# Exploring substitutions in a nanobody against an endonuclease

The target is an endonuclease: MKSPSSKEIIKKSYDRLYKAFGRQRWWPTQGIENPLFEIIIGTILTQNTAWQNAEKAIINLCSNNLIDIGKIKKINRKRLANLIRSAGYYNQKAERLKIVAQHLAKYPSIKVFFDRPAEELREELLSIKGIGPETADSILLYAGNKPCFVVDAYTKRIFSRLGLCEQDIDYHELQKIFIDSLKKDVRLFQEYHALIVECAKLFCRKKPVCKKCPLEKMCRKK

The starting nanobody, numbered sequentially along its chain, is: EVQLVESGGGLVQPGGSLRLSCAASGFNFSSYAMAWFRQAPGKEREGVSGIFTDDGDAYYADSVKGRFTISSDNAKNTVYLQMNSLRPEDTAVYYCARGRNSGQIIKYPERVDYWGKGTLVTVSS

Backbone model:
Amino acid sequence: MKSPSSKEIIKKSYDRLYKAFGRQRWWPTQGIENPLFEIIIGTILTQNTAWQNAEKAIINLCSNNLIDIGKIKKINRKRLANLIRSAGYYNQKAERLKIVAQHLAKYPSIKVFFDRPAEELREELLSIKGIGPETADSILLYAGNKPCFVVDAYTKRIFSRLGLCEQDIDYHELQKIFIDSLKKDVRLFQEYHALIVECAKLFCRKKPVCKKCPLEKMCRKK
Amino acid sequence: EVQLVESGGGLVQPGGSLRLSCAASGFNFSSYAMAWFRQAPGKEREGVSGIFTDDGDAYYADSVKGRFTISSDNAKNTVYLQMNSLRPEDTAVYYCARGRNSGQIIKYPERVDYWGKGTLVTVSS
Repeated sequence: MKSPSSKEIIKKSYDRLYKAFGRQRWWPTQGIENPLFEIIIGTILTQNTAWQNAEKAIINLCSNNLIDIGKIKKINRKRLANLIRSAGYYNQKAERLKIVAQHLAKYPSIKVFFDRPAEELREELLSIKGIGPETADSILLYAGNKPCFVVDAYTKRIFSRLGLCEQDIDYHELQKIFIDSLKKDVRLFQEYHALIVECAKLFCRKKPVCKKCPLEKMCRKK
Repeated sequence: EVQLVESGGGLVQPGGSLRLSCAASGFNFSSYAMAWFRQAPGKEREGVSGIFTDDGDAYYADSVKGRFTISSDNAKNTVYLQMNSLRPEDTAVYYCARGRNSGQIIKYPERVDYWGKGTLVTVSS
């Protein structure tokens, strides 16, 4: 009996997830003002919180005309924390938003910031306090239009259970497997990341619900 | 505050038509999927139709394909369900729903994050 290759597992998993869940149109925005900065704000606000709670915070910022780099840089930190309270960890997140805004303010515009090679941008984003690899790659993928595959705990859980990797695989090692197996395409990477999250929330939870899981037939479970 | 308000329900004869409306407020309408679900007495809530509000891409449960049409008016933040060739089996409370901007919201009710109060449709002679 022949074990499937990494590329085979990754491609087949995509097809099954897409068939089950359909087109994903992540990242949603209010879109009134500065939509790229809104996405960056969203990547920070969704850290360890449900989208619905991050959305409430984003709506509050929009209502106060605060989806703006200069305004986030200048606003009182405690006031910002109150406006984003629904997102949880709001003191830490308010500080992270101000640090990111201060960093971005060094550039004439957010488009100029992103008009550079992805590797340079990634190193720069990772230097920012509170920005880890997952958040940096999310910013690059969803706001920067850079083909940076996002790996998260859901990715590790699902693909270790499928037999692609060990559960404790390094972030960059797993990211490389995906990048080497897929066409280097921003929309594909956005789509796959969103499909993985959906599968993890509906089926491949910490206590898995394998009945009707789109990946059940190919799952080798370890 | 997210609000979904349904209207247009009522009593109609078999073979008749109704148009349901769902007025949405408190969020960016074009960033989410909108859907109709229904619940007949004594039955579980089931998906009817869904739409991506930004481009109008729509999908339907098999039981209503060819009879029901979902549409949206983004200027009014409103989703419609045109129901034609109604059958007694279509009798239910119809609920407007918002969910993740993905293609299969009516398959997975747990992906719905806001529900309307519902509007009753009765199909009988």

All structures and changes in binding described here come from computer predictions, not from laboratory measurements.

## 1. N28D

In the nanobody's CDR1, N28 lies against target Q30 and hydrogen bonds to the backbone of T29 and Q30. Changing it to aspartate is predicted to diminish binding, so the starting design remains the running best.

The variant cannot be placed reliably on the target. Aspartate lacks asparagine's hydrogen bond donor, which may make it a poor partner for backbone carbonyls.

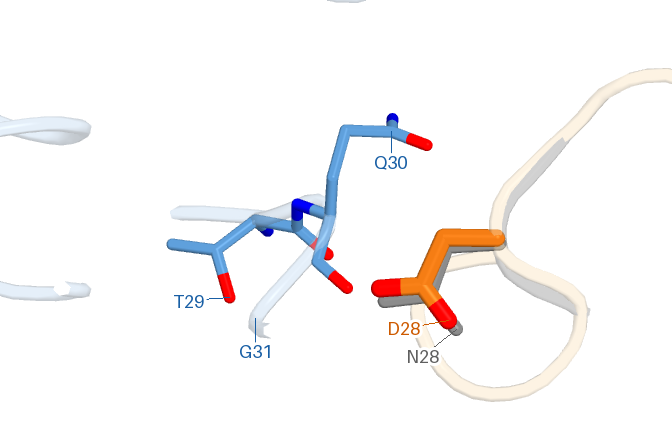
N28D laid onto the earlier pose near target T29, Q30 and G31, with the old side chain gray, the new one orange and target residues blue. Each close-up shows one of several predicted models, with close polar atoms joined by dashes; the text counts only contacts that most of the models share.

## 2. D55S

This substitution puts serine in place of CDR2's D55, which forms salt bridges with target R23 and R25. Predicted affinity decreases, and D55 stays.

No dependable binding arrangement emerges, but a small neutral hydroxyl probably cannot replace a carboxylate that pairs with both arginines.

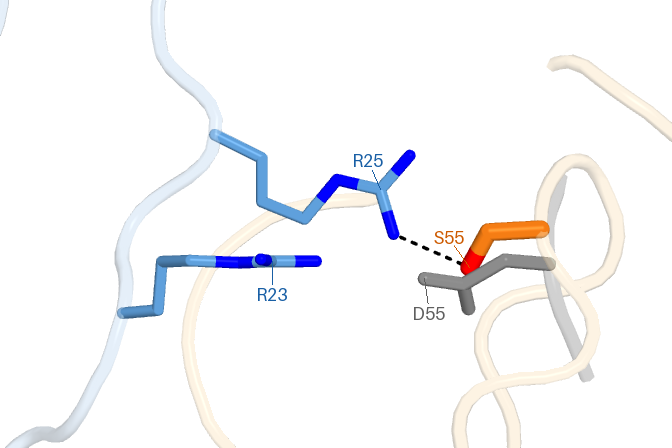
D55S beside target R23 and R25.

## 3. Q104T

Q104 in CDR3 only grazes target F21 and G22. With threonine here, predicted affinity increases, and the variant becomes the running best.

T104 rests against target F21. Elsewhere, binder Y32 trades its packing against target E55 for P28, and binder R111 gains contact with target K201. The short, branched threonine may fit beside the aromatic ring better than a flexible glutamine.

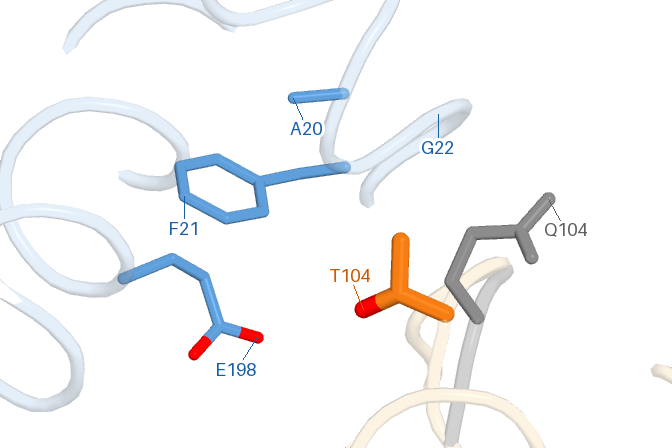
Q104T with target A20, F21, G22 and E198.

## 4. D57Q

CDR2's D57, a salt bridge partner of target R23, becomes glutamine. The predicted effect is neutral, and the substitution is not carried forward.

Q57 merely brushes target R25, and binder F52 loses contact with target R23. Meanwhile, binder R100 forms a salt bridge with target E198 and binder S102 meets target Q24, gains that may offset the losses.

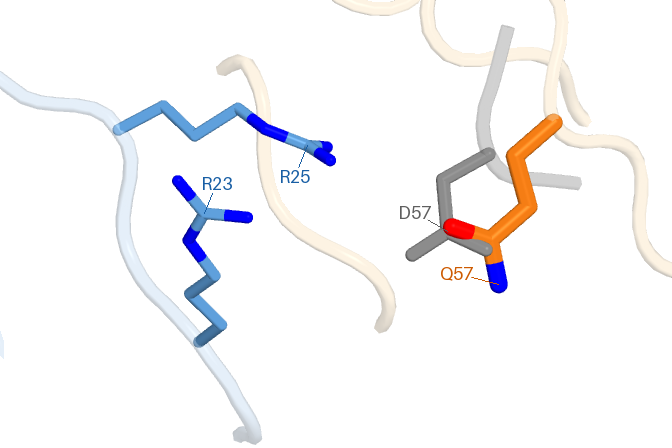
D57Q near target R23 and R25.

## 5. D113Q

D113 in CDR3 sits near another negative charge, target E55. Replacing it with glutamine leaves predicted affinity about the same, so the running best keeps D113.

Q113 hydrogen bonds to E55, which looks like better chemistry. However, among other shifts, binder N28 loses hydrogen bonds to target T29 and Q30, possibly cancelling the local benefit.

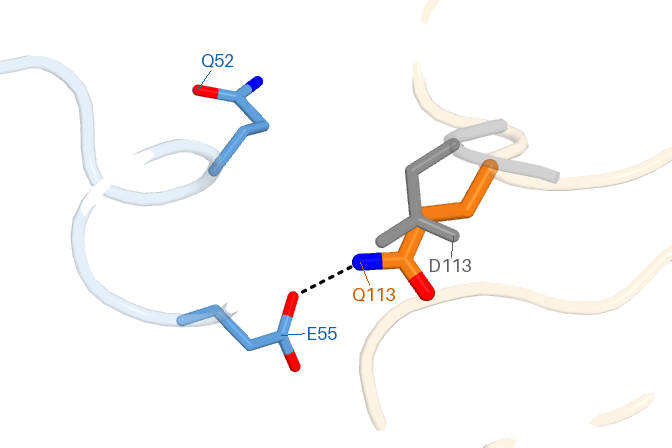
D113Q with target Q52 and E55.

## 6. Y108P

Here proline replaces CDR3's Y108, whose ring lies against target F21, L202 and F203. The modelled interface deteriorates sharply, and the variant is dropped.

Its contacts are too uncertain to describe. Proline probably leaves much of this hydrophobic patch uncovered, and it may also distort the loop's backbone.

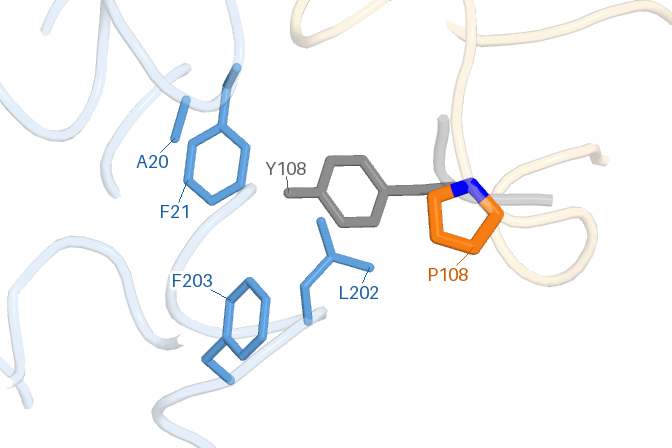
Y108P laid onto the earlier pose, with target A20, F21, L202 and F203.

## 7. R111K

R111 in CDR3 forms a salt bridge with target E198 and packs against E198, K201 and L202. Lysine in its place is predicted to be very harmful, so arginine stays.

The model finds no convincing placement for this variant. Since both residues are positive, the loss suggests that arginine's reach or its broad, flat guanidinium group matters beyond charge alone.

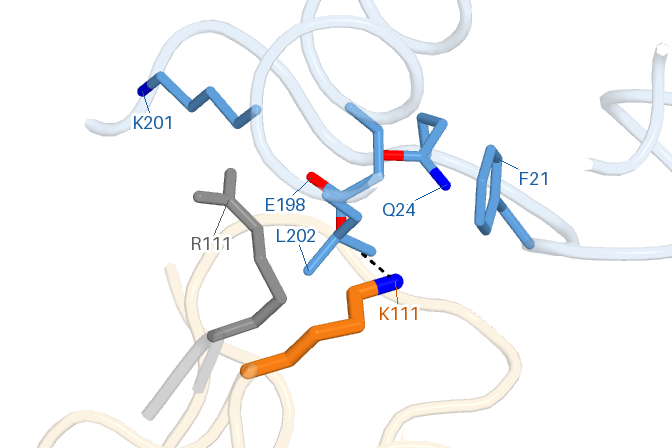
R111K among target F21, Q24, E198, K201 and L202.

## 8. Y108N

Binder Y108, which covers target F21, L202 and F203, now becomes asparagine. The predicted effect is strongly negative, and tyrosine is retained.

The new contacts cannot be assigned reliably. Asparagine has none of proline's backbone restrictions, so the simplest explanation for both results is the loss of a large aromatic surface.

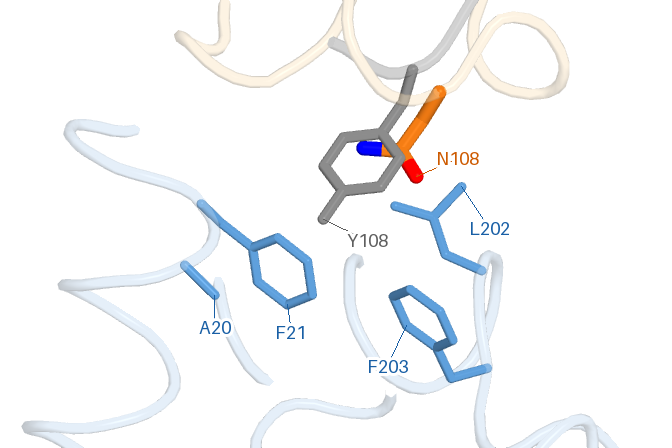
Y108N facing target A20, F21, L202 and F203.

## 9. S31L

In CDR1, S31 touches target P28 and hydrogen bonds to the backbone of T29. Leucine here is predicted to be harmless but offers no clear gain, and is not adopted.

L31 leans on target Q30 instead. Binder N28 loses hydrogen bonds to that loop, while binder R100 gains polar contacts with target Q24 and E198. The exchange appears roughly even.

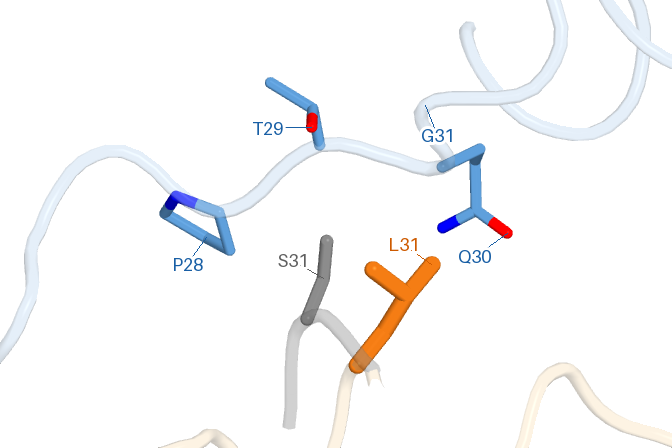
S31L alongside target P28, T29, Q30 and G31.

## 10. T104R

This variant places arginine at CDR3's T104, which packs against target F21. Predicted affinity decreases steeply, and the running best keeps threonine.

There is no trustworthy structure to inspect. With both glutamine and arginine faring worse than threonine, the position seems to prefer a compact side chain. Arginine's charge may add a further penalty.

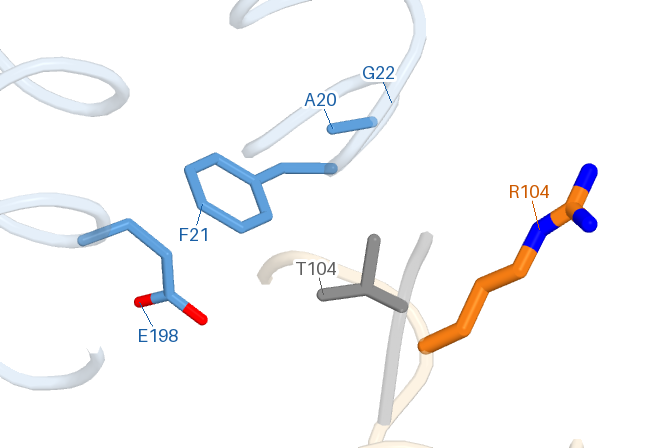
T104R with target A20, F21, G22 and E198.

## 11. D57N

Asparagine keeps the size of CDR2's D57 but removes the charge that pairs with target R23. Predicted binding is essentially unchanged, and D57 stays.

N57 makes only a glancing contact with target R25. As with glutamine, binder F52 leaves target R23, while binder R100 and S102 gain contacts with target E198 and Q24, respectively. Together, the two amides suggest that this particular salt bridge is dispensable.

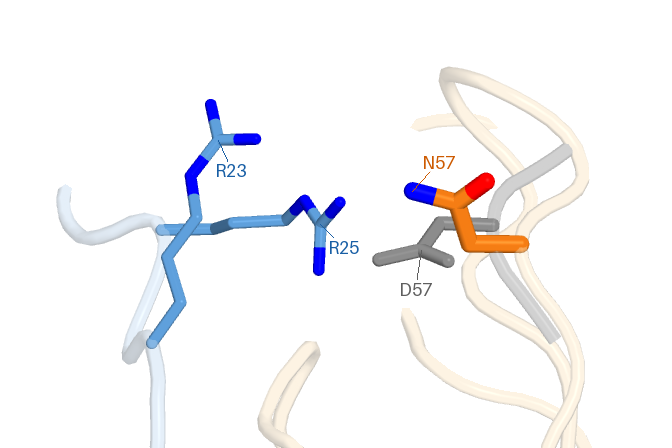
D57N near target R23 and R25.

## 12. I106M

I106 in CDR3 has no consistent contact with the target. Swapping it for methionine is predicted to boost binding greatly, making Q104T/I106M the running best.

M106 makes no lasting contact either. Nearby, binder T104 now packs against and hydrogen bonds to target E198, while binder F52 loses contact with target R25. The unbranched methionine may let CDR3 settle differently, though the contacts do not fully explain so large a gain.

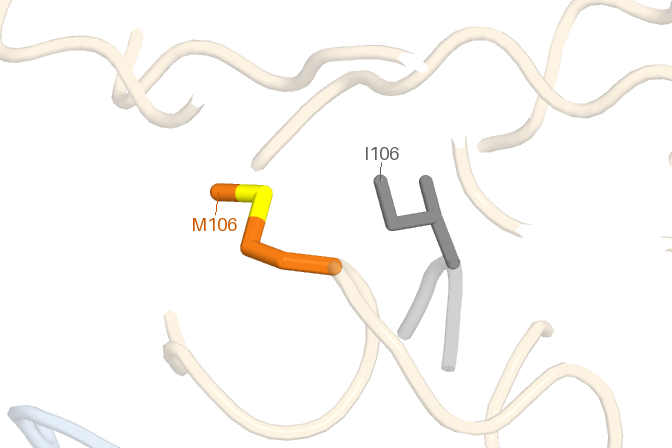
I106M, with no target residue close enough to be drawn.

## 13. R111K

Lysine replaces binder R111 again, this time with M106 present. In this background, the arginine pairs with target E198 and lies against K201 and L202. The modelled interface deteriorates markedly, and R111 is kept.

K111 preserves the salt bridge and the L202 contact but no longer packs against target K201. Other contacts shift both ways: binder K107 gains a hydrogen bond to target A20, while binder N101 loses its backbone bond to target R25. In both backgrounds, arginine's shape seems to matter.

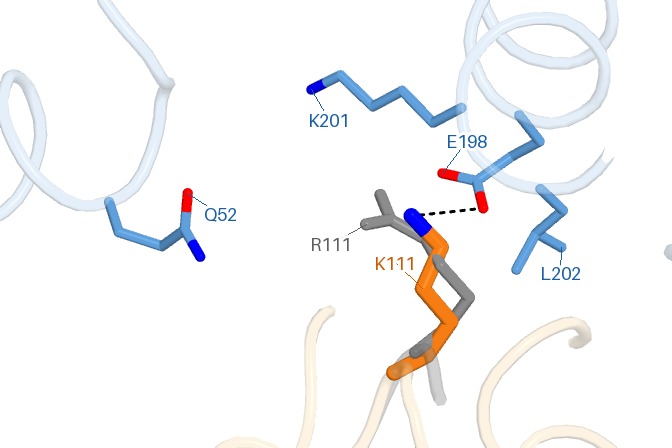
R111K with target Q52, E198, K201 and L202.

## 14. F52K

CDR2's F52, which rests on target R23, is changed to lysine. The predicted effect is negative, so the running best is unchanged.

K52 brings a positive charge close to R23, and binder D57 loses its salt bridge to that arginine. Repulsion and lost aromatic packing probably outweigh the new hydrogen bonds from binder N101 to target Q24 and E198.

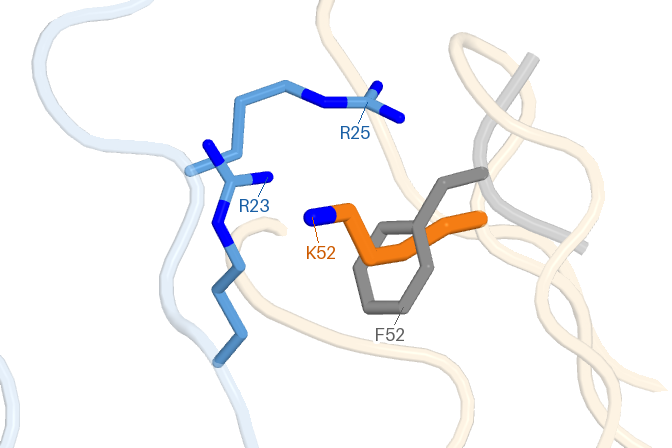
F52K beside target R23 and R25.

## 15. G103M

G103 in CDR3 shares a backbone-to-backbone hydrogen bond with target R23. Introducing methionine is predicted to diminish binding, and glycine stays.

That bond disappears, and M103 only skims target F21 and R23. Binder D54 also loses its salt bridge to R23, although binder F52 regains contact with target R25. Glycine likely allows a close backbone approach that a bulky side chain hinders.

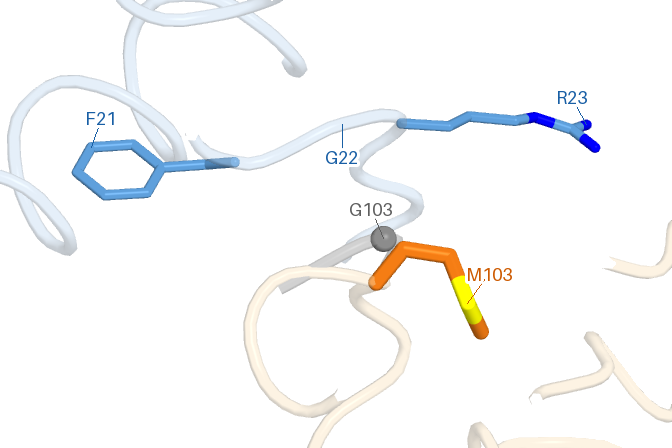
G103M with target F21, G22 and R23.

## The resulting design

The best design overall is Q104T/I106M: EVQLVESGGGLVQPGGSLRLSCAASGFNFSSYAMAWFRQAPGKEREGVSGIFTDDGDAYYADSVKGRFTISSDNAKNTVYLQMNSLRPEDTAVYYCARGRNSGTIMKYPERVDYWGKGTLVTVSS

Its predicted binding is far better than the starting nanobody's, and its interface is modelled with moderate confidence.

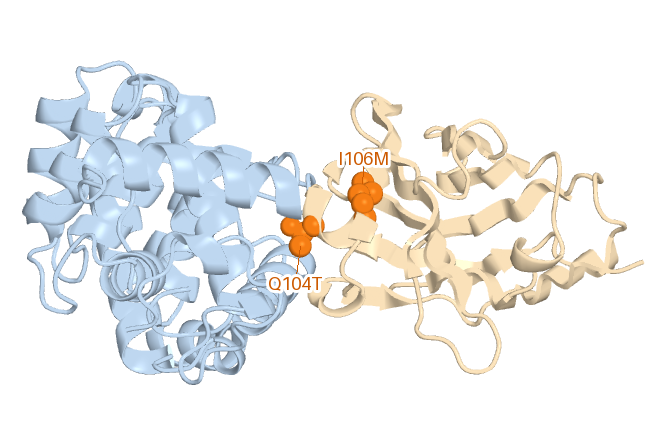
The final complex, with the target pale blue, the binder pale orange and the substituted side chains T104 and M106 as orange spheres.

## What this target wants from a binder

The predictions favor a CDR3 with a large aromatic residue, Y108, over target F21, L202 and F203, and an arginine, R111, spanning target E198, K201 and L202. They also favor compact T104 against target F21 and E198, glycine at binder position 103 for backbone pairing with target R23, and methionine at 106, whose benefit appears indirect.

Around target R23 and R25, the preferred CDR2 is acidic and aromatic, with D55 and F52 worth preserving. In CDR1, asparagine is favored over aspartate at 28. Binder positions 31, 57 and 113 tolerate the substitutions tried, without predicted gain.

The predictions argue against removing the binder's ring at 108, exchanging arginine for lysine at 111, putting long side chains at 103 or 104, dropping the negative charge at 55, or adding a positive one at 52.